# Shaping a nanobody against a GIY-YIG nuclease family protein

A phenylalanine on a helix, cradled by nonpolar side chains of the starting binder, marks this site on a GIY-YIG nuclease family protein from Bacteroidota. All structures and shifts in binding described here come from computer prediction, not measurement.

Target sequence: MPCFTYILFSTRLNLFYVGVTNNIEKRLIEHNKFASCFTSTGVPWTLLWSTSKTDRKSAERLESRLKNLTRKRKIEFMIKYKDGISQELSIKILNQLM

Starting nanobody: QVQLQESGGGLVQAGGSLRLSCAASGRTSSIYAMGWFRQAPGKEREFVTAISWSDGSTNYADSVKGRFTISRDNAKNTAYLQMNSLKPEDTAVYYCAGLAPNEKNDDVLDIYWGQGTQVTVSS

Co-folded model of the target and the binder:
Amino acid sequence: MPCFTYILFSTRLNLFYVGVTNNIEKRLIEHNKFASCFTSTGVPWTLLWSTSKTDRKSAERLESRLKNLTRKRKIEFMIKYKDGISQELSIKILNQLM
Amino acid sequence: QVQLQESGGGLVQAGGSLRLSCAASGRTSSIYAMGWFRQAPGKEREFVTAISWSDGSTNYADSVKGRFTISRDNAKNTAYLQMNSLKPEDTAVYYCAGLAPNEKNDDVLDIYWGQGTQVTVSS
């Protein structure tokens, strides 16, 4: 079963969230409505980047690596592996953070 | 890192009340929010309520509005969930959750979870 490593960004908090899920669309809805994000503190969360892995352990290894990168290196990583960038808004956000 | 200790669950008859507590320890000065999720057998985990640590603003799932009240005591680093007018459909494991920066990277938020406490509402 594929598992995804993903990166969210909150413009309100100016912070990232890195996670692993088998369903990115459901997880983003949870972050934005009421499930995984508390109240409106970090809403809206925008999906910047994701990639699939063959198993959960591989996704978790990437998750751990991404959590340890500096902001600059996280941005450079997403640009280097740009097939994972999810939409036009993600590109605009990444350019503004550069 | 942040560690969460939950208490207060149990068995109660419909119409009754329970109060859950969630005490945070460790790196508590950086908590952004705390709250509860719940999971009934065979169902997906769902959001119940949360409270912002900075301004005390709250949010509630529609199914609990008017019956549940979240509060906080910043001096004790503790959130409380007062559950009134309980219904059998409130039966679930309740998980405290906290939102705080990652231990090693302040640019990344993590969700910290309690171990869960069982709430059973009998008719």
């Amino acid at each position: 079963m594929p598992c995804f490593t993903y990166i969210l960004f909150s413009t309100r908090l100016n912070l990232f969230y890195v996670g692993v899920t088998n369903n990115i669309e459901k997880r983003l809805i949870e972050h934005n409505k009421f499930a995984s994000c508390f109240t409106s503190t970090g809403v809206p969360w925008t999906l910047l980047w994701s990639t699939s892995k063959t198993d959960r352990k591989s996704a978790e290894r990437l998750e751990s690596r991404l959590k340890n990168l500096t902001r600059k290196r996280k941005i450079e990583f997403m640009i280097k592996y740009k097939d994972g960038i999810s939409q036009e808004l993600s590109i605009k956000i990444l350019n503004q953070l550069m | 890192q942040v560690q969460l200790q939950e208490s207060g669950g149990g068995l109660v008859q419909a119409g009754g009340s329970l109060r859950l507590s969630c005490a945070a320890s460790g790196r508590t000065s950086s908590i952004y929010a705390m709250g509860w999720f719940r999971q009934a057998p065979g169902k997906e985990r769902e959001f119940v309520t949360a409270i912002s640590w900075s301004d005390g603003s709250t949010n509630y799932a529609d199914s609990v509005k008017g019956r549940f009240t979240i509060s906080r005591d910043n001096a004790k680093n503790t959130a409380y969930l007062q559950m009134n007018s309980l219904k059998p459909e409130d039966t679930a494991v309740y998980y405290c959750a906290g939102l705080a920066p990652n231990e090693k990277n302040d640019d990344v938020l993590d969700i910290y979870w309690g171990q869960g406490t069982q709430v059973t509402v009998s008719s």

Numbering runs sequentially along each chain rather than by an antibody scheme. That phenylalanine is the target's Phe38. Of the binder's loops, CDR1 to CDR3, the third also reaches a target strand around Phe16. The starting design serves as the current lead until a variant outperforms it.

## Trial 1

Do I51V and L109P hurt or help binding? The binder's Ile51 (CDR2) has no steady partner, while Leu109 (CDR3) rests against target Leu15 and Trp45 and hydrogen-bonds backbone to backbone with Phe16.

They hurt predicted binding greatly, and no reliable pose emerges. Proline lacks a backbone NH and could disrupt the strand pairing, though I51V may contribute.

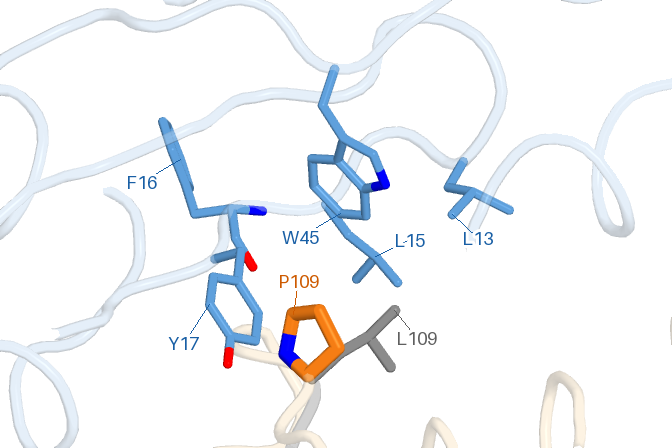
L109P near target Leu15, Phe16 and Trp45, with the old side chain gray, the new one orange and target residues blue. In every panel, a dashed line is a polar contact in that particular model; the description keeps to bonds found in a majority of the models.

## Trial 2

How do A33W, I51Y and V108A affect affinity? The binder's Ala33 (CDR1) touches target Phe38, Val108 (CDR3) touches target Lys67, and Ile51 makes no lasting contact.

Predicted affinity falls sharply. The binder cannot be placed with confidence, so contacts offer no explanation. Crowding by the new rings and lost valine packing are both plausible.

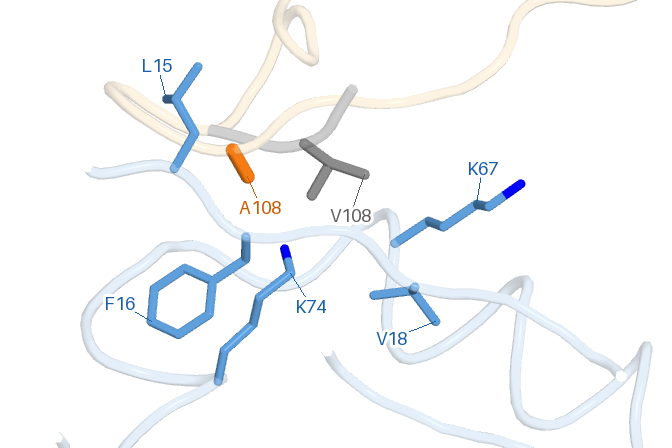
V108A with target Leu15, Phe16, Val18, Lys67 and Lys74.

## Trial 3

Do Y32F and G35F, both in CDR1, weaken or strengthen the grip? The binder's Tyr32 lies against target Leu15, and its Gly35 grazes target Phe38.

They weaken the modelled grip. The new Phe35 meets target Phe34, but Phe32 has no steady partner. Either the missing hydroxyl or the bulk replacing glycine could be responsible.

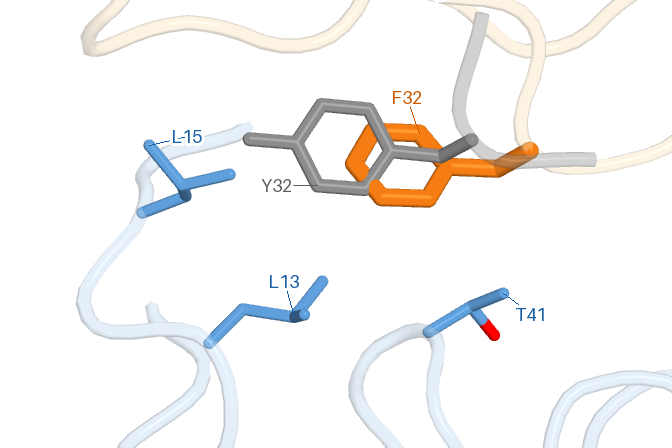
Y32F with target Leu13, Leu15 and Thr41.

## Trial 4

Is binding hurt or helped by T58D in CDR2 with E103P and K104G in CDR3? The binder's Thr58 and Glu103 lack steady contacts, and Lys104 only brushes target Asn68.

Predicted binding is helped, and this becomes the current lead. Asp58 grazes target Cys37, while Pro103 and Gly104 hold no contact. Elsewhere, binder Phe37 and Ala97 gain packing against target Glu30 and Phe34 respectively, and binder Asn59 hydrogen-bonds to target Ser36. Proline and glycine may favor a useful turn, but no change is isolated.

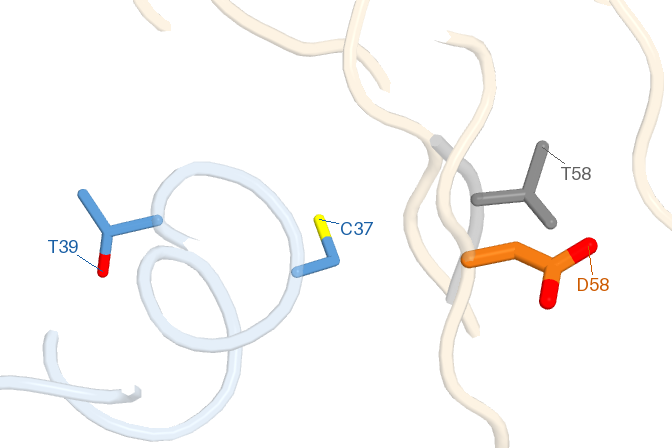
T58D with target Cys37 and Thr39.

## Trial 5

What do A33Y and S52G do to affinity? The binder's Ala33 and Ser52 (CDR2) both sit against target Phe38.

Computed affinity decreases. Tyr33 instead packs against target Ala35 and hydrogen-bonds to its backbone, while Gly52 loses contact. Binder Tyr32 leaves target Phe38, and binder Asn59 loses its bond to target Ser36. Small side chains probably accommodate Phe38 better than this pair does.

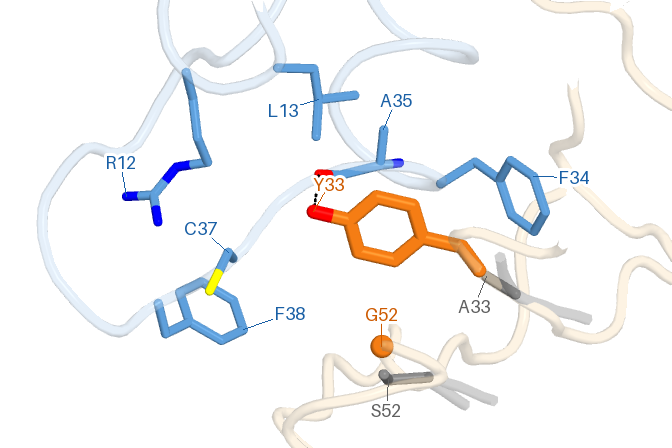
A33Y and S52G near target Phe34, Ala35, Cys37 and Phe38.

## Trial 6

Is the grip weaker or stronger with G35F and D107Q? The binder's Gly35 skims target Phe34. Its Asp107 (CDR3) pairs with the backbone of target Phe16 and lies against Arg71, forming a salt bridge.

The predicted grip is much weaker. Gln107 keeps the pairing and packing, with a hydrogen bond replacing the bridge. Phe35 presses on target Phe34, while framework Phe47 loses that ring and framework Phe37 loses target Glu30. G35F also featured in trial 3, making crowding there the likelier cause.

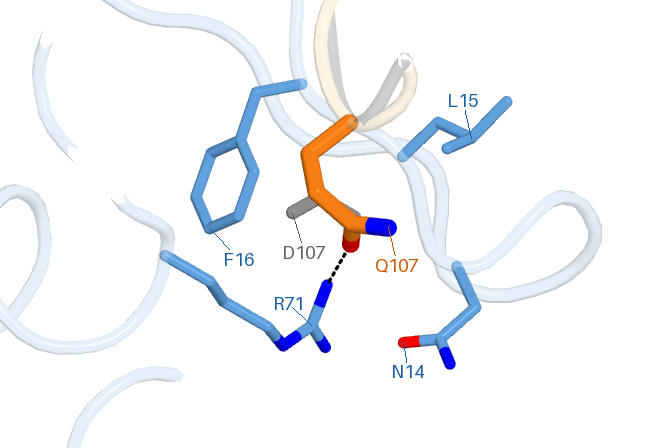
D107Q with target Asn14, Leu15, Phe16 and Arg71.

## Trial 7

Do D58S and G98H hurt or help binding? The binder's Asp58 lightly touches target Cys37, as its Gly98 (CDR3) does target Phe34.

They help predicted binding, and both enter the current lead. Ser58 and His98 remain marginal contacts, while binder Asp107 gains packing against target Phe16. Replacing a flexible glycine may steady CDR3, although removing the charge at 58 could also matter.

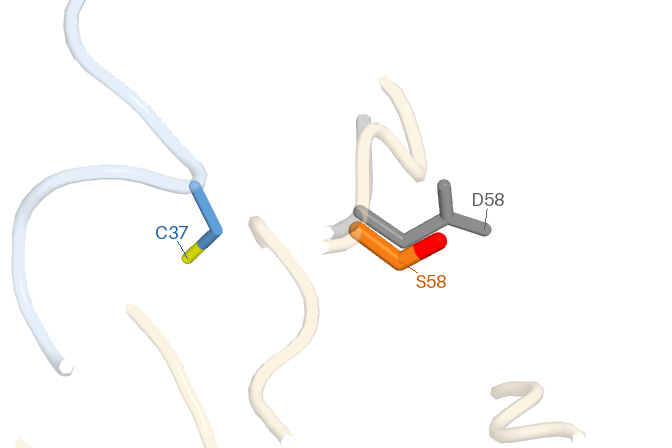
D58S beside target Cys37.

## Trial 8

How does affinity respond to S58T and H98G? The binder's Ser58 and His98 just reach target Cys37 and Phe34 respectively.

Predicted affinity decreases. Those faint contacts persist, but binder Ser52 and Asp107 lose packing against target Phe38 and Phe16, and framework Arg45 loses its salt bridge to target Glu30. A looser CDR3 would fit, without excluding an effect of threonine.

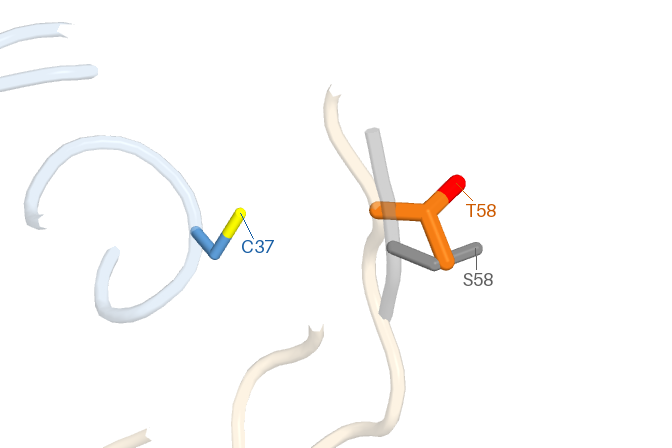
S58T beside target Cys37.

## Trial 9

Do S57R, D110V and I111V loosen or tighten the grip? The binder's Ser57 (CDR2) brushes target Cys37. In CDR3, Asp110 forms a salt bridge with target Lys67, and Ile111 nestles against target Tyr17 and Phe34.

They loosen the modelled grip severely, leaving no dependable pose. Losing the bridge, shortening a hydrophobic side chain and adding positive charge against a site rich in lysine and arginine could each contribute.

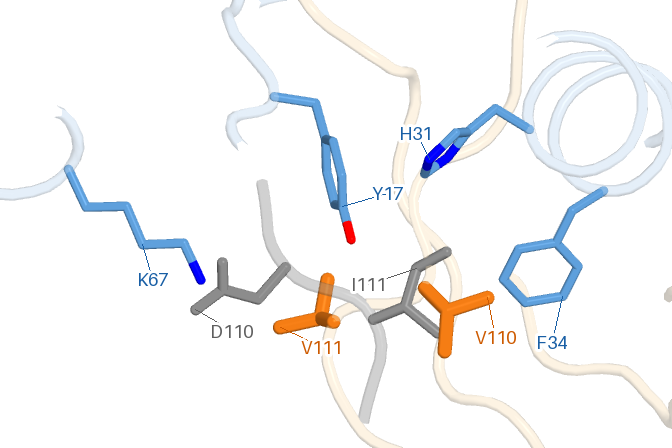
D110V and I111V, laid onto the earlier design's pose, with target Tyr17, His31, Phe34 and Lys67.

## Trial 10

Does binding suffer or benefit from A97T and L109I? In CDR3, Ala97 touches target Phe34, while Leu109 contacts target Leu15, Trp45 and the Phe16 backbone.

Predicted binding suffers. Both replacements keep these contacts and Ile109 adds target Tyr17, but binder Asp107 loses its packing against target Phe16. Threonine and isoleucine branch close to the backbone, which may disturb the loop's fit despite the added contact.

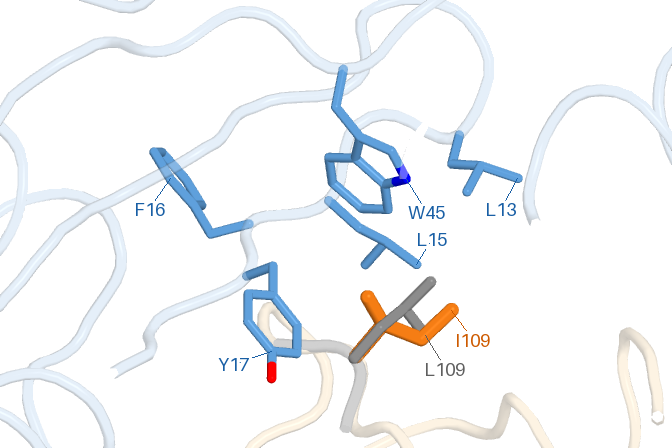
L109I near target Leu15, Phe16, Tyr17 and Trp45.

## Trial 11

What effect do S57L and L99P have on affinity? The binder's Ser57 grazes target Cys37, and Leu99 (CDR3) lies against target Phe34 and Phe38.

There is no discernible effect on predicted affinity, so the current lead stays. Pro99 keeps both rings, and Leu57 skims target Ser36 and Cys37. Gains and losses elsewhere may cancel: framework Glu44 picks up target Thr21, for example, while binder Tyr32 loses target Leu15.

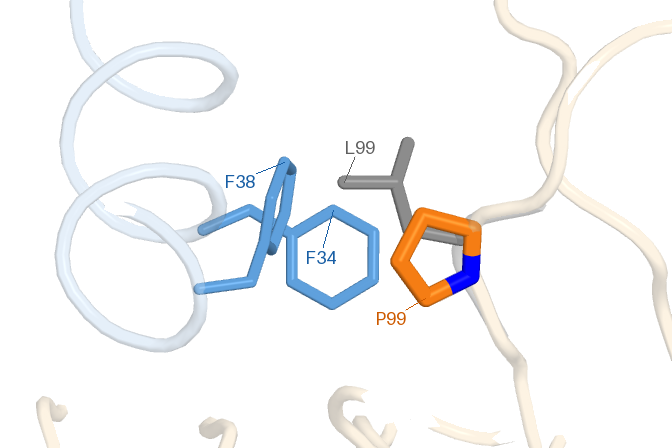
L99P with target Phe34 and Phe38.

## Trial 12

Do S57Y and D107K weaken or strengthen the grip? The binder's Ser57 scarcely reaches target Cys37. Its Asp107 packs against target Phe16 and Arg71, with backbone pairing to the former and a salt bridge to the latter.

They greatly weaken the predicted grip, and the binder's placement becomes uncertain. Repulsion between Lys107 and target Arg71 is a reasonable suspect, though the bulky tyrosine is not cleared.

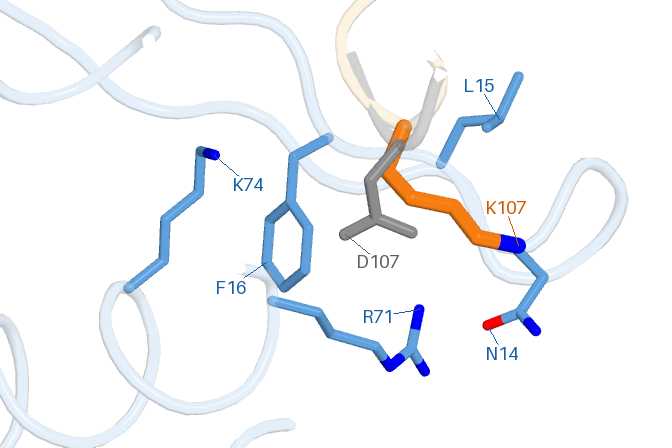
D107K near target Phe16, Arg71 and Lys74.

## Trial 13

Do H98M and D107Q hurt or help binding? The binder's His98 brushes target Phe34, and its Asp107 engages target Phe16 and Arg71 as before.

They help predicted binding and join the current lead. Met98 still only brushes the ring. Gln107 keeps the backbone pairing, though not the packing, with target Phe16, and lies along Arg71 with a hydrogen bond. Binder Tyr32 and Asn59 gain packing against target Leu13 and Ser36 respectively. A neutral amide apparently suffices beside the arginine, but either change could supply the gain.

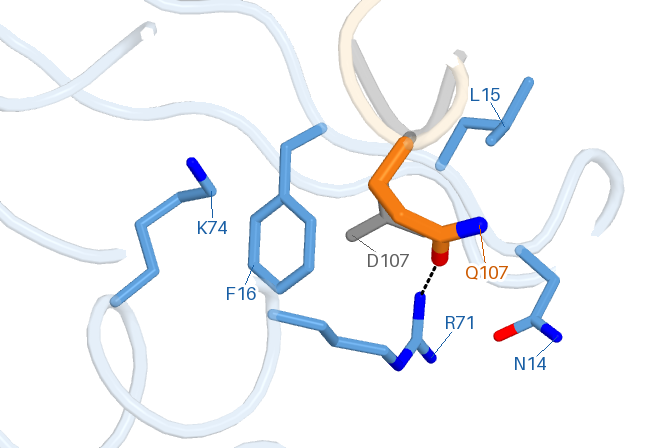
D107Q near target Phe16, Arg71 and Lys74.

## Trial 14

How do D106P and Q107D affect affinity? The binder's Asp106 (CDR3) grazes target Leu15, while Gln107 hydrogen-bonds to target Arg71 and the Phe16 backbone.

Computed affinity decreases. Asp107 restores the salt bridge and Pro106 keeps the faint contact, but binder Asn59 loses packing against target Ser36. Proline may strain the loop, or glutamine may simply fit better. The bridge does not rescue this pair.

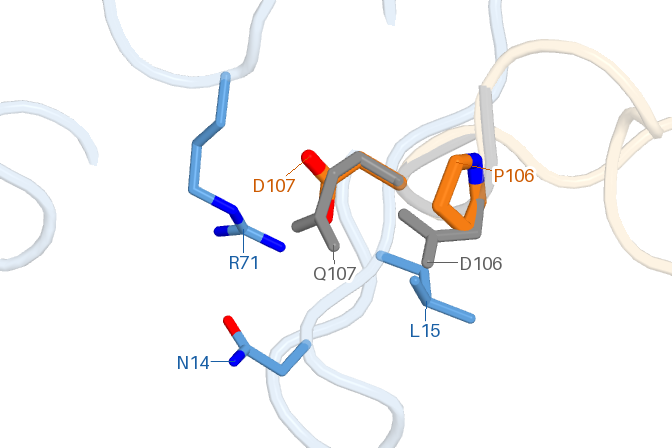
Q107D and D106P with target Asn14, Leu15 and Arg71.

## Trial 15

Is the grip weakened or strengthened by S29D and I31L? Neither Ser29 nor Ile31, both in CDR1, holds a steady contact with the target.

The predicted grip is essentially unchanged, and the current lead stays. The replacements also lack partners, which probably explains why they are tolerated.

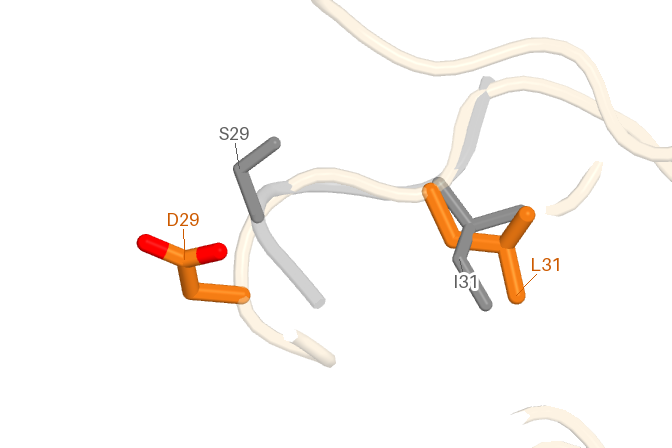
S29D and I31L, with no target residue near enough to draw.

## Trial 16

Is binding hurt or helped by S29D with M98G? The binder's Ser29 has no stable partner, and its Met98 skims target Phe34.

Predicted binding is hurt. Contacts at both positions stay much the same, though binder Asn59 loses packing against target Ser36. Since S29D is tolerated in trial 15, glycine is the likely cause, perhaps through added loop flexibility.

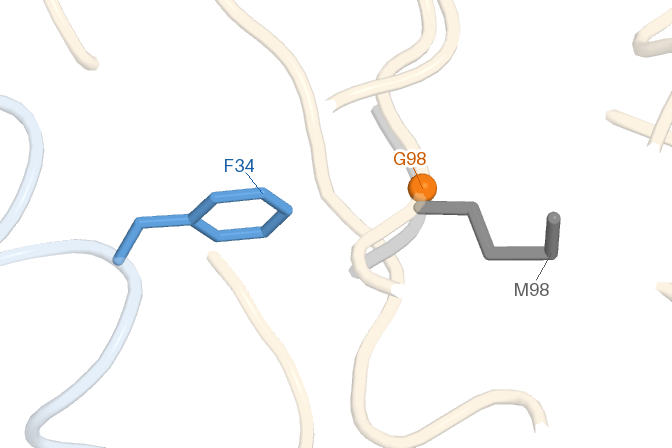
M98G beside target Phe34.

## Trial 17

What do Y32W and G35T do to affinity? The binder's Tyr32 rests among target Leu13, Leu15 and Phe38, and its Gly35 just reaches target Phe34.

Predicted affinity drops steeply, with no trustworthy pose to inspect. Both changes add bulk where space may be tight, but their effects cannot be separated.

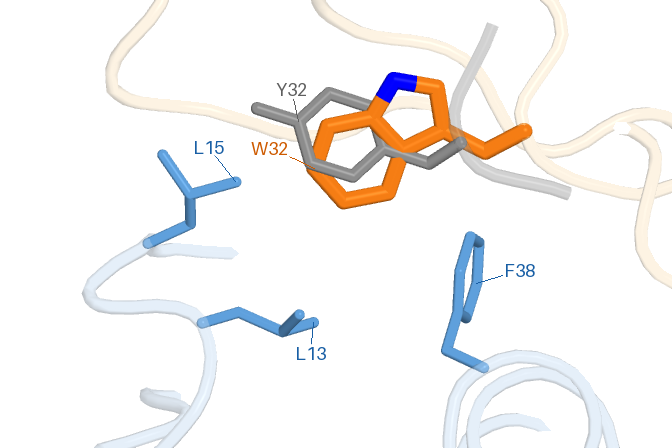
Y32W with target Leu13, Leu15 and Phe38.

## What this target wants

The best design comes from trial 13. It carries T58S, G98M, E103P, K104G and D107Q relative to the start, and is predicted to bind far better, with a confidently modelled interface.

Its sequence: QVQLQESGGGLVQAGGSLRLSCAASGRTSSIYAMGWFRQAPGKEREFVTAISWSDGSSNYADSVKGRFTISRDNAKNTAYLQMNSLKPEDTAVYYCAMLAPNPGNDQVLDIYWGQGTQVTVSS

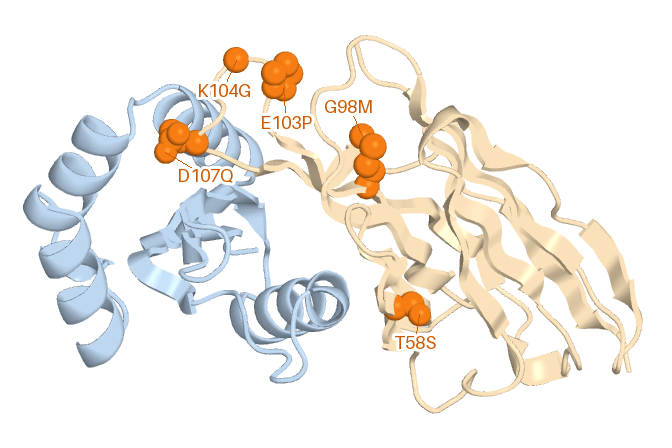
The whole final complex, with the target pale blue, the binder pale orange and side chains that differ from the start as orange spheres.

The predictions favor a largely nonpolar cradle for target Phe34 and Phe38. The binder supplies aromatic Tyr32, Phe37 and Phe47, small Ala33, Ala50, Ser52 and Ala97, and leucine or proline at 99. Nearby, its Asn59 hydrogen-bonds to target Ser36.

They also favor CDR3 pairing with the target's Phe16 backbone through positions 107 and 109. Glutamine or aspartate at 107 suits target Arg71, while binder Leu109 and Ile111 cover target Leu15, Trp45 and Tyr17. Acidic Glu44 and Asp110 on the binder meet target Lys26 and Lys67, and binder Asn105 bonds to the target backbone at Lys67 and Leu69. Designs with methionine or histidine at 98 fare better than their glycine counterparts, despite little direct contact.

The predictions disfavor variants with bulk at binder positions 33 or 35, a replaced Tyr32, lysine at 107, proline or isoleucine at 109, or valines at 110 and 111. Each of these was tested alongside other changes, so the individual warnings remain inferences.